Design review of a minibinder for a Chloroflexota Clan AA aspartic protease

The binder covers a surface of β-strands and adjoining loops on a Clan AA aspartic protease from a Chloroflexota bacterium. Two tryptophans lie on this surface, among aliphatic side chains and a few polar ones. All structures here are computed, and every effect on binding is a judgement drawn from a predicted interface, with nothing measured.

The target sequence, which may be one domain of the protein: MRNPDGGLEAWVTVPIIDAYGELQLFEAIVDTGFTGWLTLPESDIRRLGLVHAGHRYSITASGNAERFEFYRAWVSWHDQLYWVEVFQSIDQPLLGMELLEGSNVALDAREGGEVIIEEVGSGLAT

The 65-residue starting binder: QTVREFNEEMARGEKPPTDLLPEDAMTEEERREARAGGSPALLERVLRRLTISEFFAFLQRLRAQ

Predicted starting complex, target first:
Amino acid sequence: MRNPDGGLEAWVTVPIIDAYGELQLFEAIVDTGFTGWLTLPESDIRRLGLVHAGHRYSITASGNAERFEFYRAWVSWHDQLYWVEVFQSIDQPLLGMELLEGSNVALDAREGGEVIIEEVGSGLAT
Amino acid sequence: QTVREFNEEMARGEKPPTDLLPEDAMTEEERREARAGGSPALLERVLRRLTISEFFAFLQRLRAQ
Repeated sequence: MRNPDGGLEAWVTVPIIDAYGELQLFEAIVDTGFTGWLTLPESDIRRLGLVHAGHRYSITASGNAERFEFYRAWVSWHDQLYWVEVFQSIDQPLLGMELLEGSNVALDAREGGEVIIEEVGSGLAT
Repeated sequence: QTVREFNEEMARGEKPPTDLLPEDAMTEEERREARAGGSPALLERVLRRLTISEFFAFLQRLRAQ
């Protein structure tokens, strides 16, 4: 999938438990350069009713400290549940390496290319 | 208790209701820890191992409290 600004993006579905105990499906971009679990925009965080859990400061390329709010959520991934950190983002949602851990990621890096994420060892167990 | 309230307790590191955990999903050591009052870390470890169906059953028990 290609965004309006010309970059090619690999989107996947992330099932998240909302504040009412219902499973909601969200889309996020696979980002192997993001070492956390997940980012979501404020509107999705508010709609899901995610619990505010604090903030962190990180130094940007300009050298300025920026404040990043984070939240917590139960996420269903590979038929398991994870109590993950969700950072508030201004931009599109990202799926990071913490959630990808233990997965094989295969993608066709082209417009309309397939993205396949499978648990390592899935279907090979004996 | 509501799912929101439960999530808030988890995020604050409070003692959530470990007595609602399915005993069959716990090791013997974990059952002893739960009987001794439990911890948020125990709850997280056990809940992460549940199937989605078992997790929703836990949430139903939570709401019934």

At the start, helix 1 of the binder runs from target A19, Y20 and G21 across to V51 and the tryptophans, W74 and W83. Helix 3 meets target W74, Y82 and W83, while helix 4 rests on target I17 and L81 and reaches the backbone of Y20. Each variant mutates the incumbent, the best binder so far, and is compared with it.

A11→W/E44→M/F56→Q gives a large predicted loss. The original side chains touch target V51, W83 and I17 respectively, but the variant cannot be placed reliably on the target. With three changes and no trustworthy new contacts, the cause stays open.

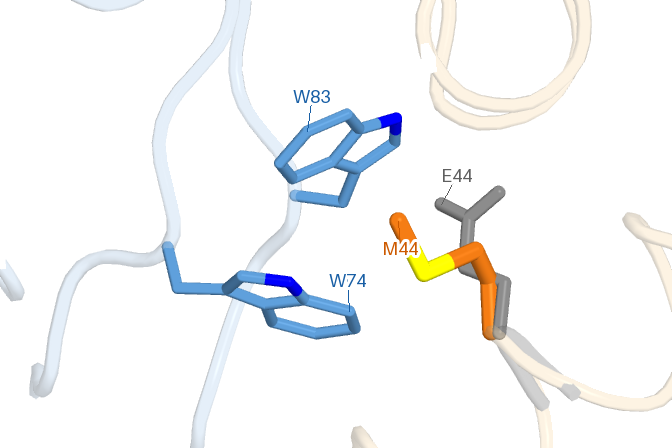
E44→M near target W74 and W83, overlaid on the earlier pose, with the old side chain gray, the new one orange and target residues blue. Throughout, dashed lines are the polar contacts of just the one model drawn; the text counts only contacts that most of the models share.

For A11→S/E44→A/F56→L, the predicted loss is also large. The same three positions now receive small or aliphatic side chains, and again no dependable binding arrangement emerges. No single mutation can be blamed, and the starting design remains the incumbent.

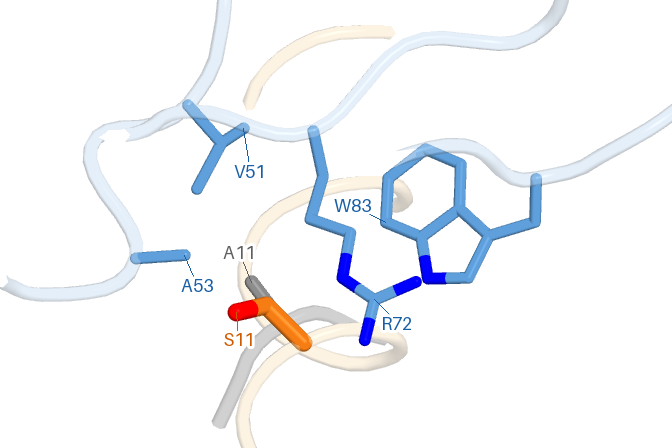
A11→S with target V51, A53, R72 and W83.

N7→F brings a predicted gain and becomes the incumbent. In helix 1, the asparagine lies against target V51 and W83. The phenylalanine keeps W83 and reaches I17, A19 and W74, although binder A11 loses its contact with target V51. A longer side chain probably spans this largely nonpolar patch better than asparagine does.

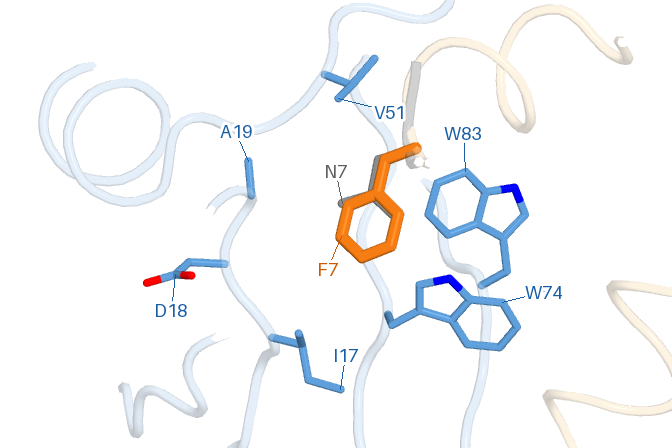
N7→F among target I17, A19, V51, W74 and W83.

E8→D leaves predicted binding about level and is not kept. The shorter acid in helix 1 only grazes target V51, which the glutamate rests against, while binder F7 picks up a contact there. Close packing from position 8 appears dispensable.

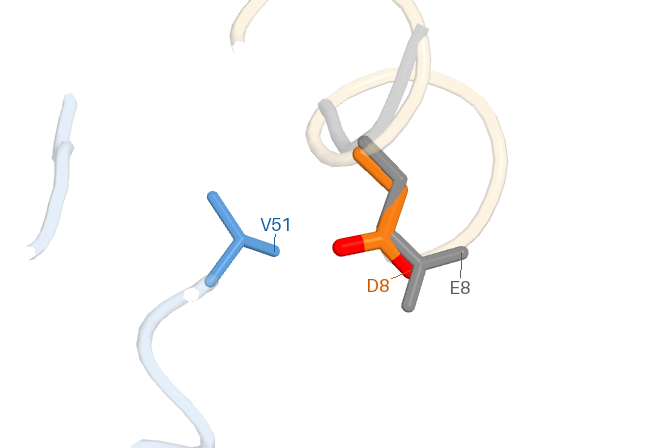
E8→D beside target V51.

F7→Y results in a predicted loss, so phenylalanine stays. The ring still meets target A19, W74 and W83, but exchanges I17 for V51 and forms a hydrogen bond to the backbone of D18. Binder I52 now touches target I17. Accommodating the hydroxyl may shift the ring, or cost more in shed water than the new bond repays.

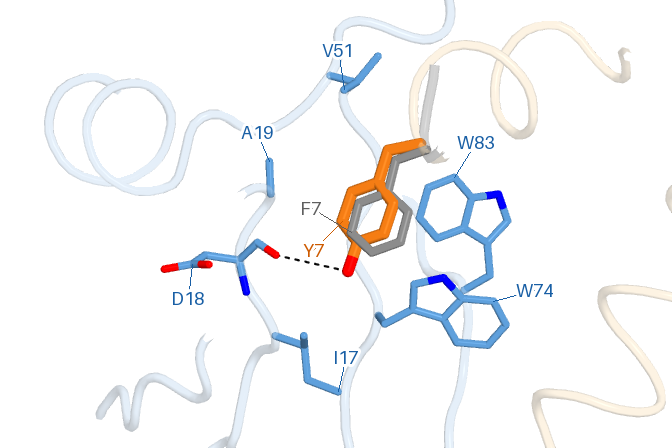
F7→Y with target I17, D18, A19, V51, W74 and W83.

With E8→I, the prediction is essentially unchanged, and glutamate is retained. Both side chains lie against target V51. Offering that valine a fully nonpolar partner brings no evident benefit from this position.

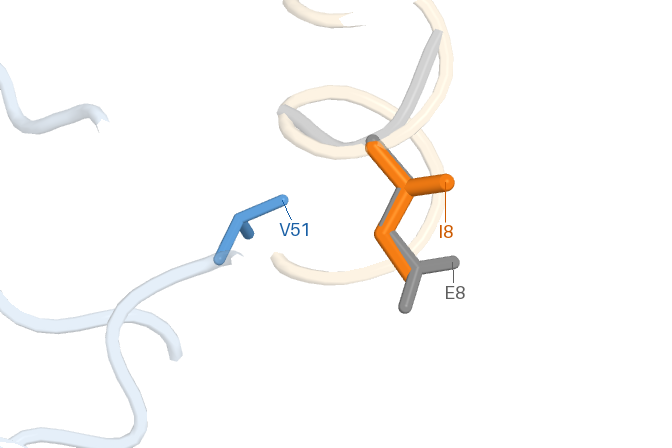
E8→I beside target V51.

F56→Y is predicted to be neutral and is set aside. In helix 4, the phenylalanine's nonpolar contacts with target I17 and L23 give way to a hydrogen bond from tyrosine to the L23 backbone. The two kinds of interaction may balance, or neither may matter much.

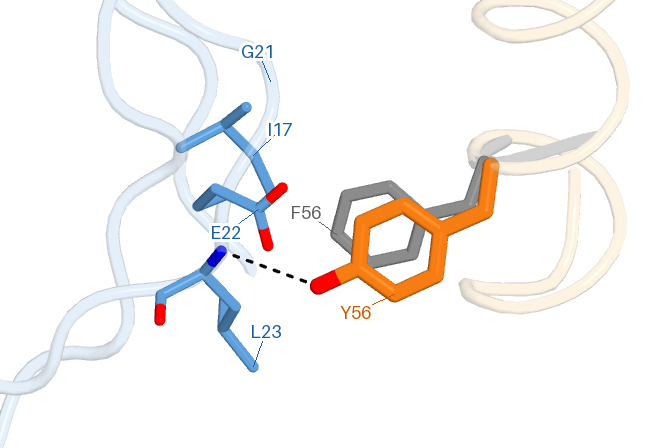
F56→Y near target I17, G21, E22 and L23.

E44→W produces a predicted loss and is dropped. The glutamate in helix 3 touches target W83, whereas the tryptophan touches both W74 and W83. The added contact does not account for the result, though so bulky a ring may fit awkwardly against two others.

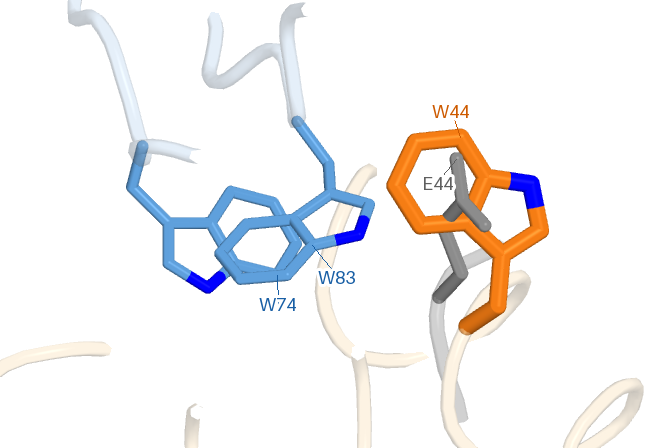
E44→W with target W74 and W83.

F55→H leads to a large predicted loss. From helix 4, the phenylalanine sits against target I17, W74 and L81, and with histidine there the complex has no convincing modelled arrangement. A smaller, more polar ring is probably a poor match for these hydrophobic neighbours. F55 stays.

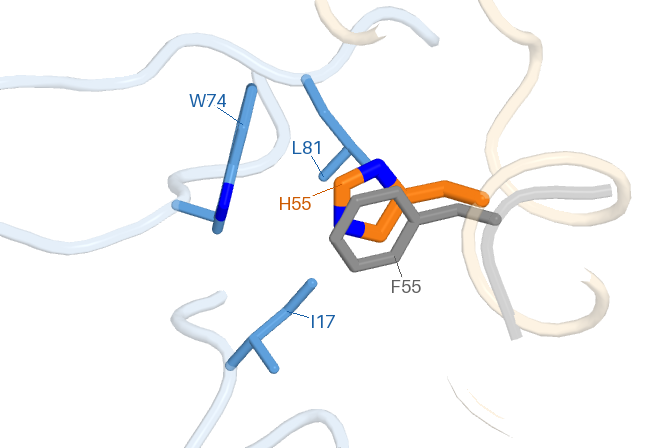
F55→H among target I17, W74 and L81.

F56→K makes little predicted difference and is not adopted. Lysine gives up the packing against target I17 and L23 for a salt bridge to E22. Elsewhere, binder I52 gains target L81, while binder V3 and F7 lose target G21 and A19 respectively. Position 56 seems to accept quite different chemistry, perhaps because both nonpolar and charged partners are within reach.

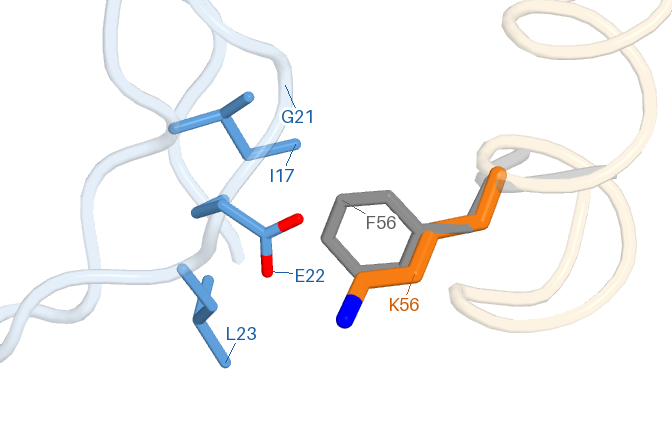
F56→K near target I17, G21, E22 and L23.

D19→N/E44→V/R48→Q yields a predicted gain, and all three mutations are carried forward. Binder position 19 is in a loop and has no consistent target contact either way. Valine at 44 preserves the contact with target W83. At 48 in helix 3, the incumbent's arginine touches target W74 and shares a backbone hydrogen bond with L81. Glutamine lies against target W74, L81 and Y82 and hydrogen bonds to the backbone of W83. Meanwhile, binder F7 loses target A19, and binder F56 loses target I17. An amide is well suited to pairing with exposed strand backbone, which makes Q48 a plausible contributor, but its effect is not isolated.

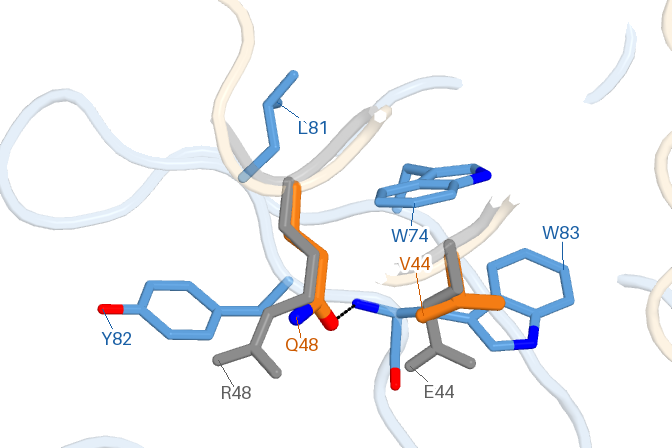
R48→Q and E44→V with target W74, L81, Y82 and W83.

A11→V gives a predicted gain and joins the incumbent. Alanine in helix 1 only skims target V51, H52, A53 and W83, whereas valine settles against V51, A53, R72 and W83. Binder F7 also recovers target A19. The compact, branched side chain appears to fill space that a methyl group leaves open.

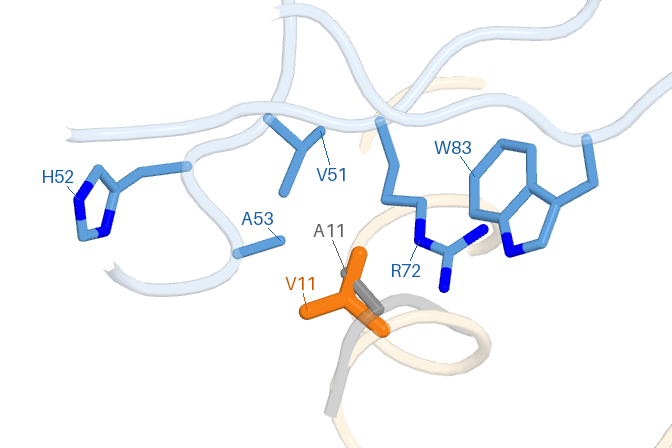
A11→V among target V51, H52, A53, R72 and W83.

E8→I/A41→G/E54→Q comes out as a predicted loss and is discarded. Position 8 still meets target V51, and positions 41 and 54, in helices 3 and 4, have no lasting target contact before or after. Binder Q48, however, loses its backbone hydrogen bond with target L81. Since E8→I alone is neutral in an earlier incumbent, an indirect effect is plausible, such as glycine loosening helix 3.

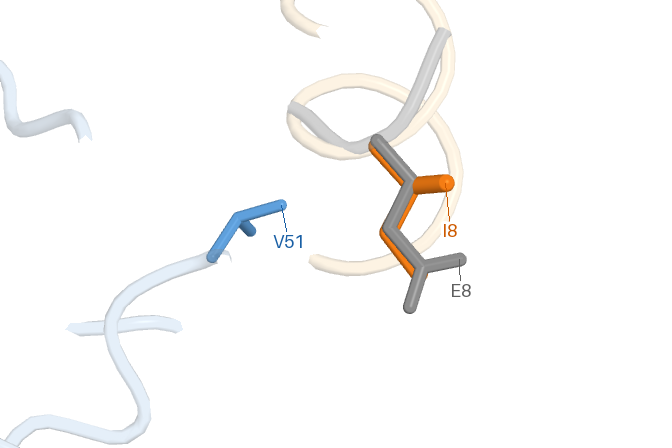
E8→I, from E8→I/A41→G/E54→Q, beside target V51.

E8→I/L20→E/A41→G incurs a large predicted loss. The isoleucine now only brushes target V51, and neither loop position 20 nor position 41 engages the target consistently. Binder V3 and F7 both lose target A19, and binder Q48 loses its backbone bond with target L81. Two mutations are shared with the preceding variant, so the deeper loss casts suspicion on L20→E. A charge there might disturb the binder's own packing, though it is not tested alone.

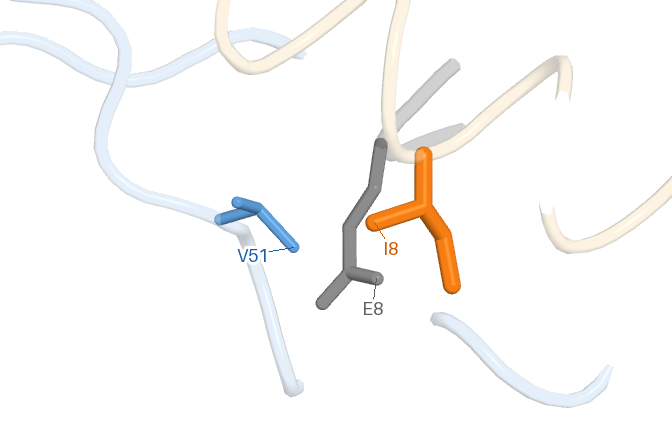
E8→I, from E8→I/L20→E/A41→G, beside target V51.

For L50→E, the outcome is a large predicted loss. The leucine, in the loop between helices 3 and 4, makes only glancing contact with target L81, yet the glutamate variant has no reliable placement. So slight a contact does not explain the result. The leucine may instead help hold the two helices in position.

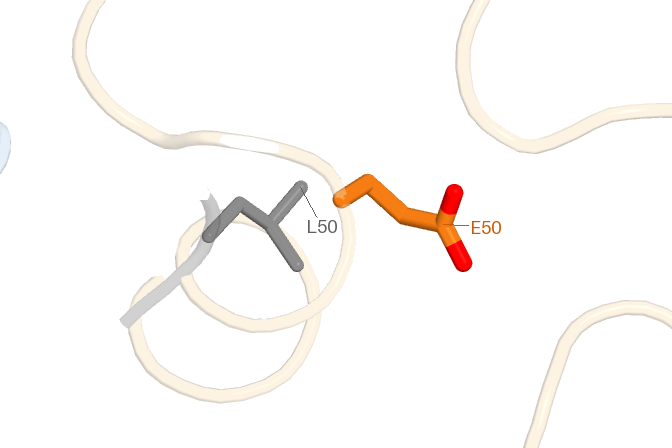
L50→E overlaid on the earlier pose, with no target residue near enough to draw.

L47→R causes a large predicted loss, leaving the incumbent in place. Leucine in helix 3 rests on target W74, and with arginine the binder's position becomes uncertain. Arginine can stack on tryptophan in other settings, but here its length and charge probably suit the space less well than a compact hydrocarbon does.

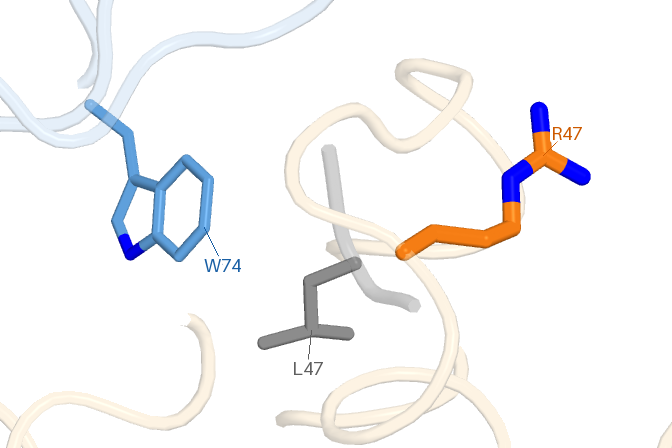
L47→R overlaid on the earlier pose, beside target W74.

F7→Q is about even with the incumbent in predicted binding, and phenylalanine is kept. Glutamine holds on to target W74 and W83 but not A19. Binder Q48 trades its contacts with target L81 for a backbone hydrogen bond to Q80, and binder I52 gains target D79 and L81. In this background, position 7 apparently need not be aromatic. Reaching both tryptophans may count for more, although the tyrosine result suggests that reach alone is insufficient.

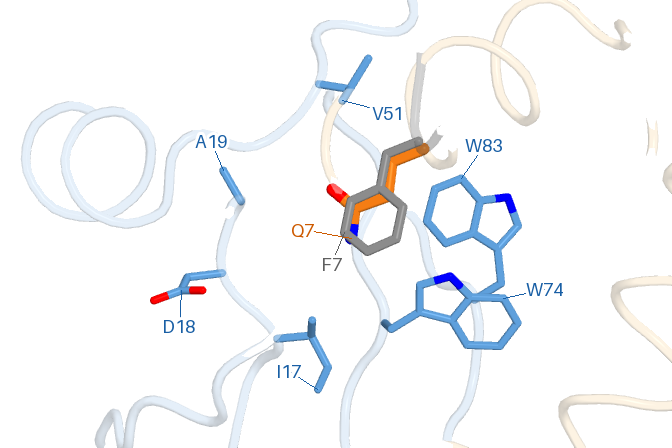
F7→Q among target I17, A19, V51, W74 and W83.

E8→I/A25→L/F56→L amounts to a predicted tie and is not carried forward. Position 8 keeps target V51, loop position 25 makes no regular target contact, and leucine at 56 only grazes target I17, G21 and L23, where phenylalanine rests on I17. Binder L59 gains target G21, and binder R63 forms a salt bridge with target E22. Against that, binder Q48 loses its contact with target Y82 and its hydrogen bonds to L81 and W83. These shifts may cancel.

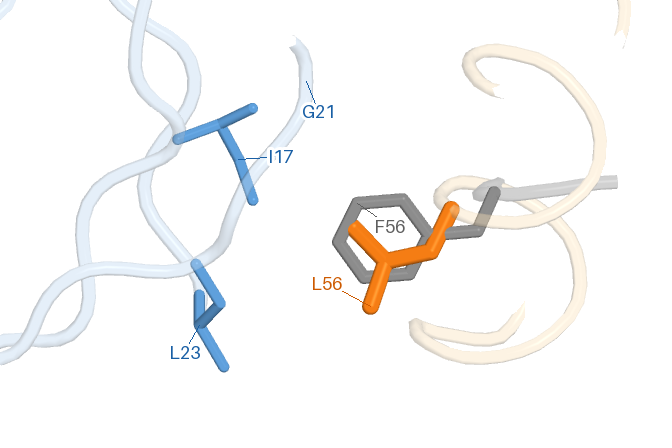
F56→L near target I17, G21 and L23.

L59→Y shows a large predicted loss. The leucine in helix 4 scarcely reaches target G21, and the tyrosine variant yields no well-defined complex. The contacts leave this unexplained, though a large, rigid ring might crowd the target's loop or the binder's own helices.

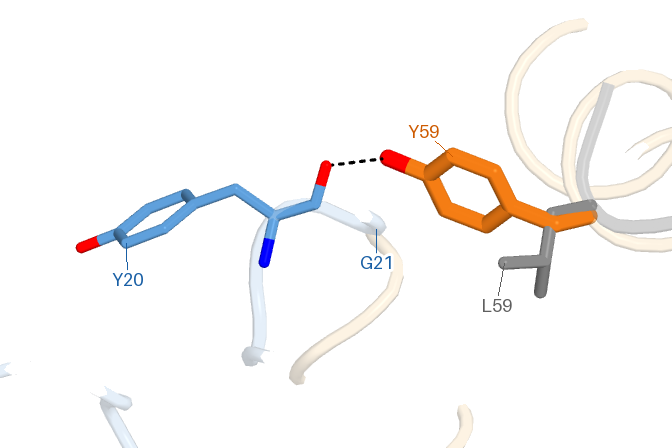
L59→Y overlaid on the earlier pose, near target Y20 and G21.

The best design overall carries N7→F/A11→V/D19→N/E44→V/R48→Q. It represents a large predicted gain over the start, and its interface is modelled with confidence.

Its sequence: QTVREFFEEMVRGEKPPTNLLPEDAMTEEERREARAGGSPALLVRVLQRLTISEFFAFLQRLRAQ

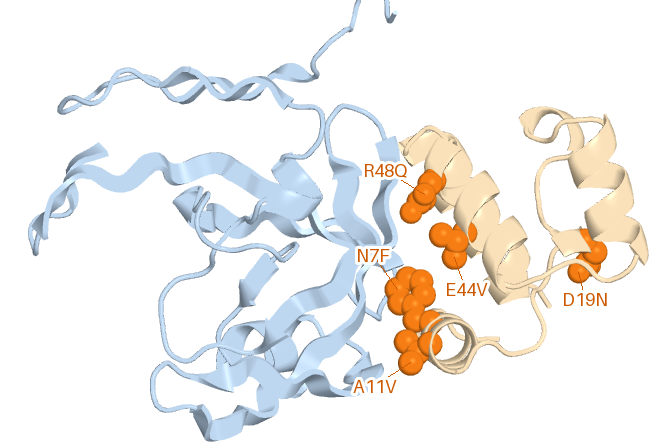
The whole final complex, with the target pale blue, the binder pale orange and the side chains that differ from the start as orange spheres.

The predictions favor a binder that surrounds target W74 and W83 with well-fitted, mostly nonpolar side chains, supplied here by F7, M10, V11, V44, L47 and F55. The gains traceable to single mutations are phenylalanine at 7, where glutamine later does about as well, and valine at 11. Position 47 is best left as leucine, and 55 as a phenylalanine that also covers target I17 and L81. Binder Q48 adds hydrogen bonds to the target's strand backbone, though its benefit is seen only together with V44 and N19. Binder V3, R4 and R63 hold the target around A19 and Y20, but their side-chain needs are untested. Positions 8 and 56 tolerate every single substitution tried.

The predictions disfavor tyrosine at binder positions 7 and 59, tryptophan at 44, histidine at 55, arginine at 47 and glutamate at 50. Less directly, they argue for keeping binder L20 and A41, since residues with little target contact may still support the shape that presents the interface.